The starting design was a 91-residue helical minibinder that rested its first and fourth helices against a largely helical face of the YfcL protein from Alteromonadaceae. All structures and effects on binding described here were inferred by computation, and none was measured.

Target sequence: MSEPIYVQKILDQLDTMMESEDADALFISGYLRGQVTYVVGQLEINQQLTENTFIKEVNKALVTARQSGELSSQDAEFVEQAWATLLK

Starting binder: MFLKLSQAIVEVVAELMKDEDFQALSFEEKKDRVRETLREERGDVIEASIAAVEALGKSPEEARELVQAQIDKHAKNNLIAQNRIAERRRQ

Co-folded model of the target and the binder:
Amino acid sequence: MSEPIYVQKILDQLDTMMESEDADALFISGYLRGQVTYVVGQLEINQQLTENTFIKEVNKALVTARQSGELSSQDAEFVEQAWATLLK
Amino acid sequence: MFLKLSQAIVEVVAELMKDEDFQALSFEEKKDRVRETLREERGDVIEASIAAVEALGKSPEEARELVQAQIDKHAKNNLIAQNRIAERRRQ
Repeated sequence: MSEPIYVQKILDQLDTMMESEDADALFISGYLRGQVTYVVGQLEINQQLTENTFIKEVNKALVTARQSGELSSQDAEFVEQAWATLLK
Repeated sequence: MFLKLSQAIVEVVAELMKDEDFQALSFEEKKDRVRETLREERGDVIEASIAAVEALGKSPEEARELVQAQIDKHAKNNLIAQNRIAERRRQ
């Protein structure tokens, strides 16, 4: 039932961010939560969840979101910068 | 503890956002529909979350209230993100 520490750390930071009054922070936290929880679920089903695979698959999802047009260039940049910050 | 609940909410919102009638609902109506749909389709995850909170020593009533608060927070958070994406696509 417990998630790995590297996932828990990310989700805790997103939980803090979703309490912000900043509209961009609310968007970023909601979007990344969706991507993170999806990636973790997929990797768990395949028994492939490690810190390395988790980070790589989220990075791929963000690249796909920009390239597919799901996110505008500005929103993609916001999300990508936030993700990089969460990983430090 | 709430990872599975969060995953279920993401899936429910993603499916509901495919429906243009859902997208036309007010924010409060969308939240209500997410809660209703989650209860109808993923009651198993809700009950498992309540049981996990009870295992921490909370009363059944306290556990239900805590899980409901998590549903409300995560539904709001996810809907804000999905509404922004949908609104920008229309522009």

The binder's first helix lay by target Glu3, Gly34, Thr37 and Glu44. Its fourth helix supplied most of the interface, running from target Met18 and Arg33, over Leu26, Phe27, Gly30 and Tyr31, to Asp24, Leu71 and Asp75. Each trial made substitutions in the parent, meaning the best binder up to that point.

Trial 1 made Asn77Ser + Ile80Leu in the fourth helix. Asn77 had touched target Met18 and hydrogen-bonded to Ser29, Arg33 and the Leu26 backbone, while Ile80 lay against target Leu26. Predicted affinity fell. Ser77 kept only the Met18 contact, Leu80 still met Leu26, and binder Arg88 lost its salt bridge to target Asp75. Either the lost polar bonds or leucine's different shape could have been responsible.

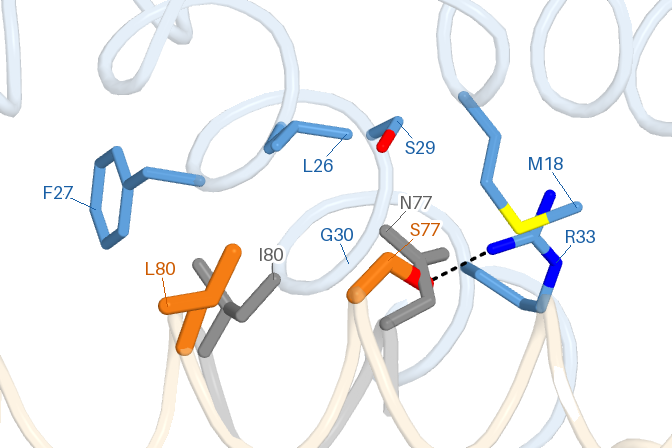
Asn77Ser + Ile80Leu, with old side chains in gray, new ones in orange, and target residues including Met18, Leu26, Ser29 and Arg33 in blue. Only one of the repeated predictions is pictured each time, with dashes for its possible hydrogen bonds; the text goes by what most predictions agree on, which may be fewer bonds.

Trial 2 tried Ile85Leu + Arg89Ala near the end of that helix. Ile85 had nestled among target Phe27, Tyr31 and Leu71, whereas Arg89 only grazed target Glu70. Predicted affinity fell sharply, and the binder could not be placed reliably. Its closer contacts made Ile85 the likelier source of the loss, perhaps because the hydrophobic patch suited isoleucine's branching.

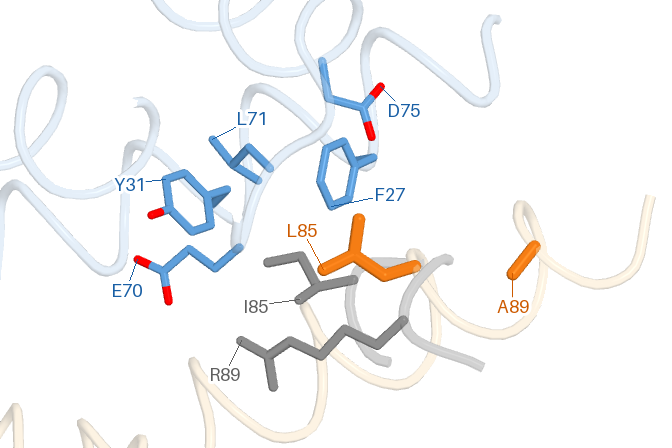
Ile85Leu + Arg89Ala beside target Phe27, Tyr31, Glu70 and Leu71.

Trial 3, Asn78Tyr + Ile85Arg, replaced the same isoleucine and an asparagine that skimmed target Gly30. The result was a large fall in predicted affinity, with no dependable binding mode. Arginine would have brought charge into a hydrophobic patch, and tyrosine may have been too bulky so near the target helix.

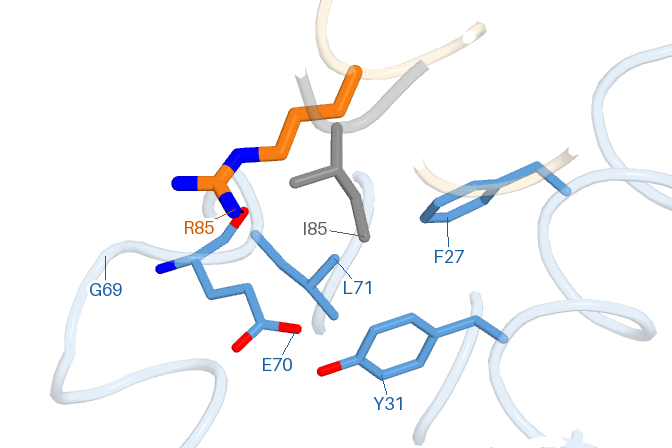
Ile85Arg with target Phe27, Tyr31 and Leu71.

Trial 4 combined Lys73Phe + Ile80Leu + Arg84Tyr + Arg88Lys along the fourth helix. Lys73 had touched target Met18, and Ile80 target Leu26. Arg84 had lain on target Phe27 and formed salt bridges with Asp24 and Asp75, the latter shared with binder Arg88. Predicted affinity fell steeply. The binder sat differently, with Phe73 on target Arg33 and Thr37, Tyr84 on target Ala23, Lys88 paired with target Asp24, and Leu80 disengaged. Removing the arginines plausibly released the helix from its original position.

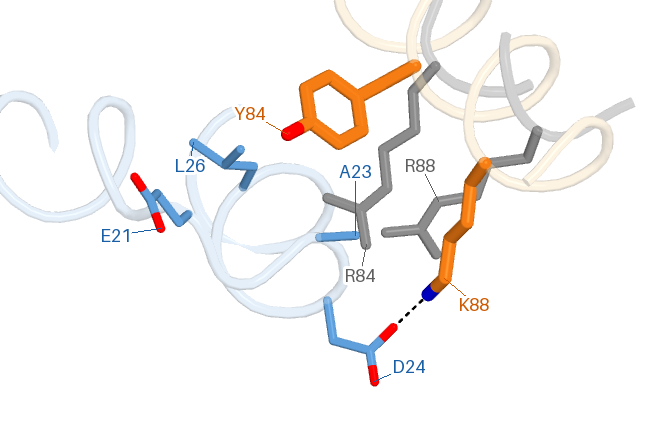
Arg84Tyr + Arg88Lys near target Ala23 and Asp24, with the parent overlaid on the variant's pose.

In trial 5, Lys4Tyr + Arg84Ala replaced that same Arg84 and a first-helix lysine that had paired with target Glu44. Predicted affinity fell far below the parent's, and no trustworthy complex emerged. Neither new side chain could form a salt bridge, and alanine was probably too short to cover target Phe27.

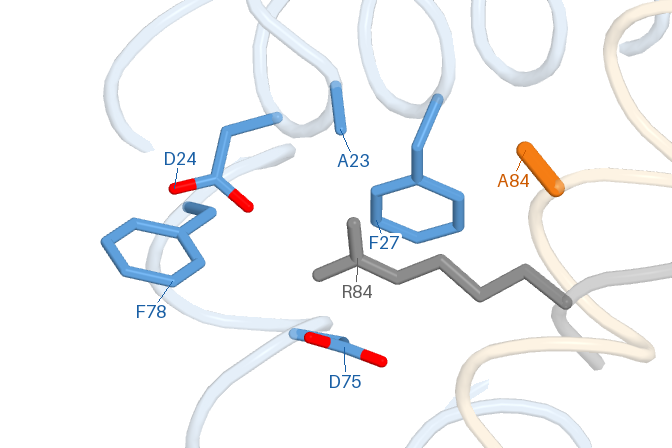
Arg84Ala with target Asp24, Phe27 and Asp75.

Trial 6 made Lys73Met + Arg84His, at the binder's contacts with target Met18 and with Asp24, Phe27 and Asp75. Again predicted affinity fell heavily, leaving the binder's position uncertain. Histidine, shorter than arginine and mostly neutral, was unlikely to hold both aspartates, though the methionine may also have contributed.

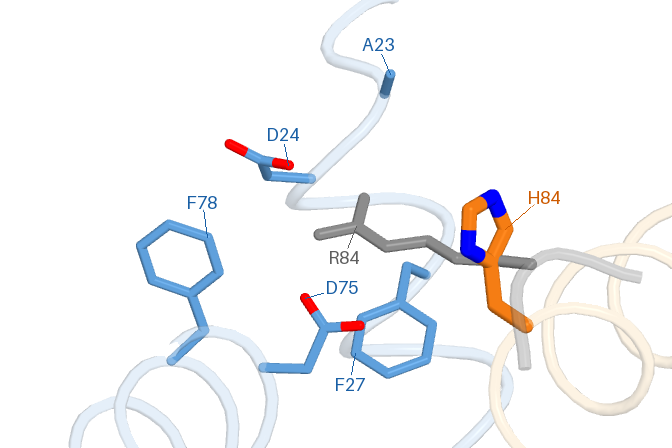
Arg84His overlaid on the parent's pose, near target Asp24, Phe27 and Asp75.

Trial 7, Ala81Val + Arg84Phe, changed the bridging arginine together with an alanine that sat against target Gly30 and Tyr31. A steep fall in predicted affinity followed, without a reliable placement. Phenylalanine offered the aspartates no charge, and valine may have crowded a spot where the target's glycine let the helices approach closely.

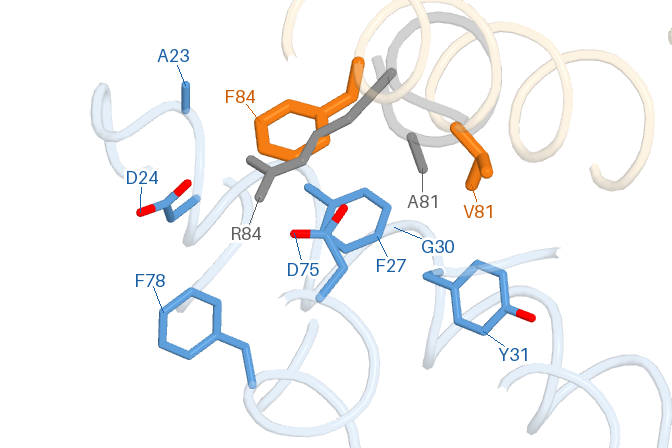
Ala81Val + Arg84Phe with target Asp24, Phe27, Gly30, Tyr31 and Asp75.

Trial 8 introduced Leu3Ser + Gln7Tyr + Lys73Asn + Arg89Lys. In the first helix, Leu3 had touched target Glu3 and Thr37, and Gln7 had hydrogen-bonded to that threonine's backbone. Lys73 had met target Met18, and Arg89 had brushed target Glu70. Predicted affinity fell greatly, and the complex was poorly defined. Losing the first helix's packing and hydrogen bond was a reasonable explanation, although no substitution was isolated.

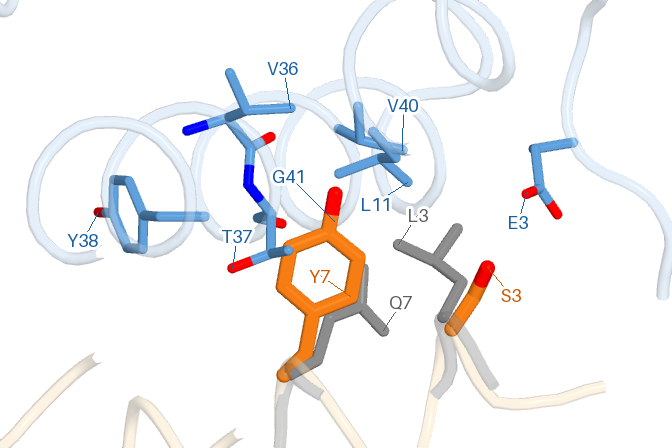
Leu3Ser + Gln7Tyr overlaid on the parent's pose, near target Glu3, Leu11, Thr37 and Val40.

Trial 9 made His74Glu + Arg88Phe in the fourth helix. His74 had rested on target Met18 and Arg33, and Arg88 had paired with target Asp75. Predicted affinity rose, and this variant became the parent. Glu74 formed a salt bridge with target Arg33, while Phe88 settled on the target loop of Glu70, Leu71 and Ser72. Binder Ser6 also gained a hydrogen bond to Arg33, though binder Val10 and Ile85 lost touch with target Gly34 and Phe27, respectively. The new charge pair, the aromatic packing or both apparently outweighed these losses and that of the old salt bridge.

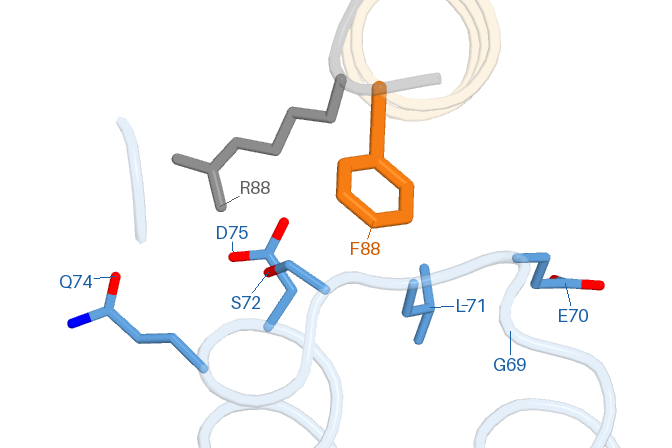
Arg88Phe beside target Glu70, Leu71, Ser72 and Asp75.

Trial 10 applied Met1Leu + Ala81Thr to the new parent. The binder's Met1 had touched the target's own Met1 and made a backbone hydrogen bond to its Glu3, while Ala81 fitted against target Phe27, Gly30 and Tyr31. Predicted affinity fell sharply. Leu1 hardly reached its partners, and Thr81 kept the aromatic contacts but lost Gly30. As with valine earlier, a branched side chain may have been too large at position 81, but the loosened terminus could also have mattered.

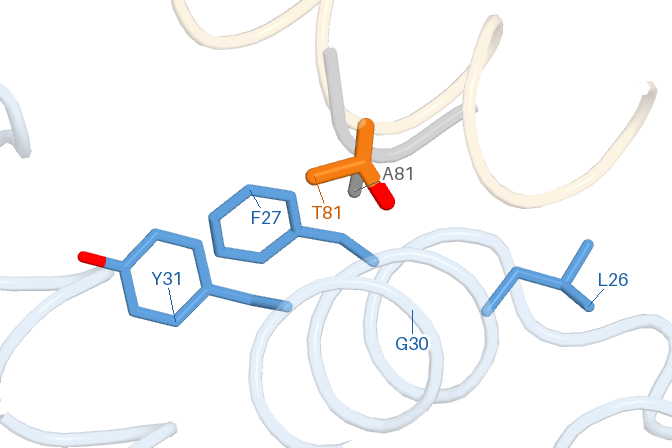
Ala81Thr with target Phe27, Gly30 and Tyr31.

Trial 11 tested Glu36Arg + Asn77Ser. Glu36, in the third helix, had no lasting contact with the target. Asn77 had touched target Met18 and hydrogen-bonded to Ser29 and the backbones of Leu26 and Gly30. Predicted affinity rose greatly, and both substitutions were carried forward. Arg36 stayed off the interface and Ser77 kept only Met18, but binder Leu3 reached target Leu11, binder Val10 regained target Gly34, and binder Gln70 hydrogen-bonded to target Asp15. The smaller serine may have let the helices settle, or Arg36 may have acted through the fold or overall charge. Since Asn77Ser had accompanied a fall in trial 1, any benefit from it seemed to depend on the surrounding sequence.

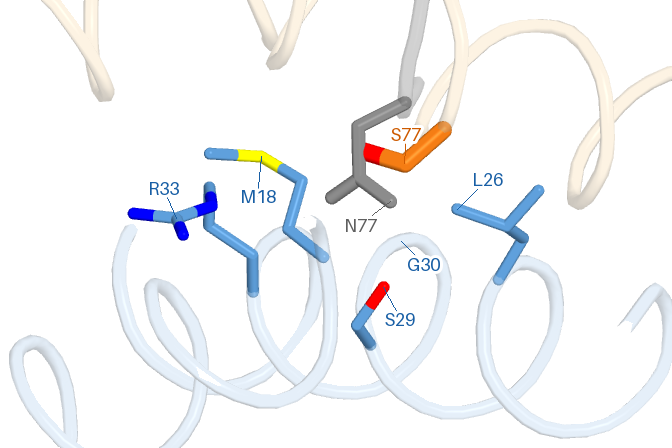
Asn77Ser with target Met18, Leu26, Ser29 and Gly30.

Trial 12, Leu56Ile + Ile85Phe, altered a third-helix residue outside the interface and the isoleucine lying on target Tyr31 and Leu71. There was a large fall in predicted affinity, and no convincing docked arrangement. The ring may have overfilled the site. Leucine, arginine and phenylalanine had now all fared badly here, suggesting a need for isoleucine's shape, although each came with another substitution.

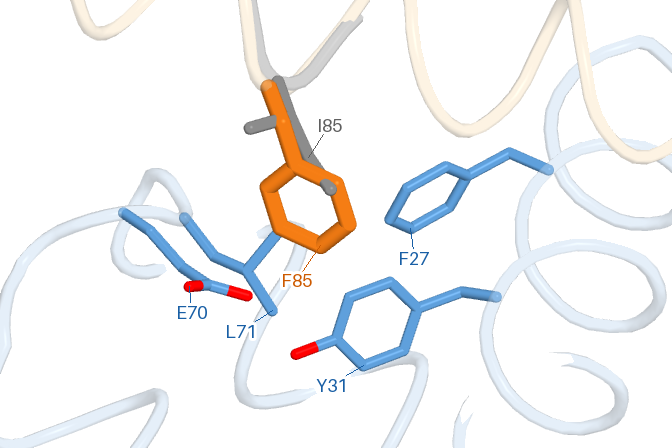
Ile85Phe overlaid on the parent's pose, near target Phe27, Tyr31 and Leu71.

Trial 13 made Met1Pro + Leu3Met + Leu56Gln + Glu74His. Binder Met1 had held target Met1 and Glu3, Leu3 had touched target Glu3, Leu11 and Val40, and Leu56 had no target partner. Glu74 had lain on target Met18 and paired with Arg33, despite the nearby like charge of Asp15. Predicted affinity fell steeply, with the binding mode unresolved. Histidine gave up the charge pair, while the other substitutions could have disturbed the terminal contacts or the fold.

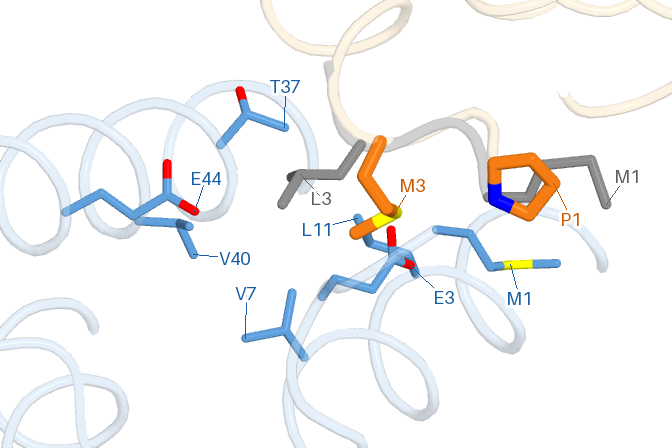
Met1Pro + Leu3Met overlaid on the parent's pose, near target Met1, Glu3, Leu11 and Val40.

Trial 14 combined Ala14Leu + Arg42Ser + Lys58Tyr + Asn78Gly, in the first helix, third helix, a loop and fourth helix, respectively. Only Asn78 had even grazed the target, at Gly30. Predicted affinity rose, making this variant the parent. Gly78 still only skimmed Gly30 and the others remained off the interface, so the contacts did not explain the gain.

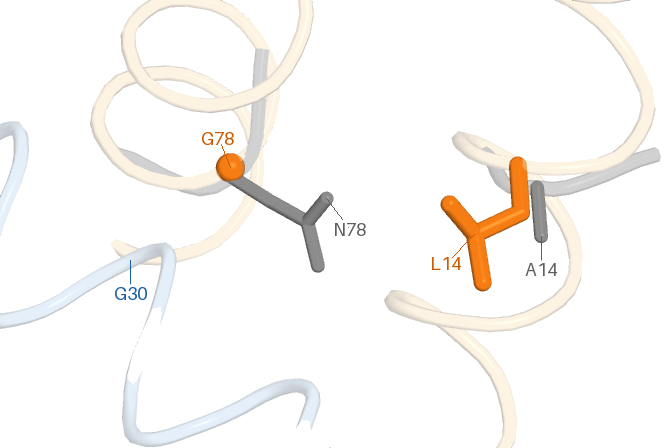
Ala14Leu + Asn78Gly with target Gly30.

Trial 15 tried Met1Leu + Lys4Ile + Gln7Ala + Glu74His. Binder Met1 and Gln7 had hydrogen-bonded to target Glu3 and Thr37, respectively, Glu74 had paired with target Arg33, and Lys4 no longer had a stable partner. Predicted affinity fell by a wide margin. Leu1 and Ile4 made no lasting contact, Ala7 scarcely reached Thr37, and His74 held Arg33 with a hydrogen bond in place of the salt bridge. Among other shifts, binder Leu3, Gln70 and Lys73 lost their respective contacts with target Leu11, Asp15 and Glu19. Weaker anchoring of both helices was the likely cause.

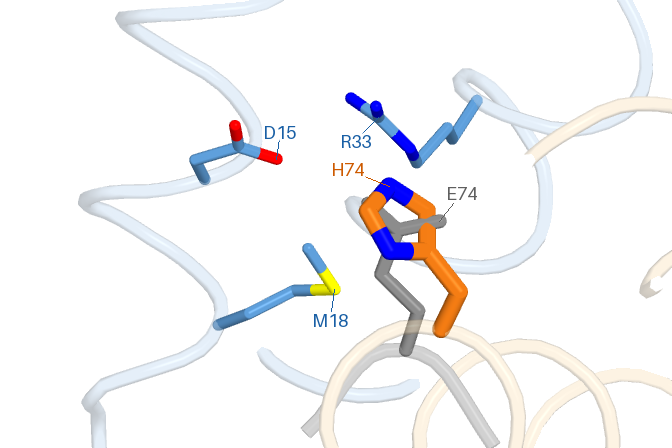
Glu74His with target Asp15, Met18 and Arg33.

Trial 16 made Lys76Ser + Phe88Asn in the fourth helix. Lys76 had brushed target Leu26, and Phe88 had covered target Glu70, Leu71 and Ser72. Predicted affinity fell sharply. The binder took up a different position, with neither new residue engaging the target. Small, polar asparagine probably could not replace the ring's broad contact with the loop.

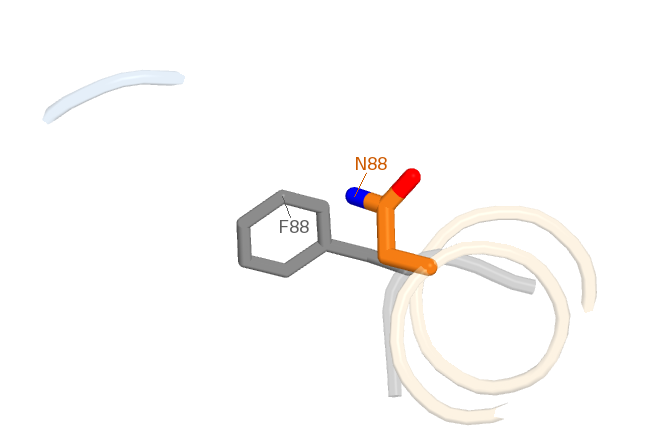
Phe88Asn with the parent overlaid on the variant's pose and no target residue near enough to be drawn.

The best design was the one from trial 14, carrying Ala14Leu + Glu36Arg + Arg42Ser + Lys58Tyr + His74Glu + Asn77Ser + Asn78Gly + Arg88Phe. Its predicted affinity was far above that of the starting design, and its interface was modelled with confidence.

Final binder: MFLKLSQAIVEVVLELMKDEDFQALSFEEKKDRVRRTLREESGDVIEASIAAVEALGYSPEEARELVQAQIDKEAKSGLIAQNRIAEFRRQ

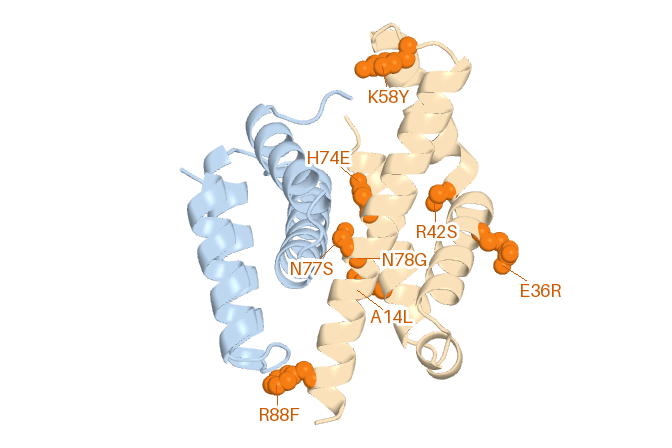
The final complex, with the target in pale blue, the binder in pale orange and side chains that differ from the start as orange spheres.

Because substitutions always came in groups, the preferences at single positions remained inferences. The predictions favored a fourth helix with small Ala81 over target Gly30, Arg84 spanning target Asp24 and Asp75 beside Phe27, and Ile85 against target Tyr31 and Leu71. Flanking these, they favored an acidic residue at binder position 74 for target Arg33 and an aromatic ring at 88 for the target's Glu70 to Ser72 loop. Small residues at binder positions 77 and 78 were accommodated. At the binder's amino end, the preferred arrangement kept Met1 by target Glu3, hydrophobic Leu3 on target Leu11 and Val40, and Gln7 bonded to the backbone of target Thr37. The predictions disfavored variants that replaced Arg84, enlarged Ala81, reshaped or charged Ile85, restored histidine at 74, put a small polar residue at 88, or stripped the first helix of its contacts.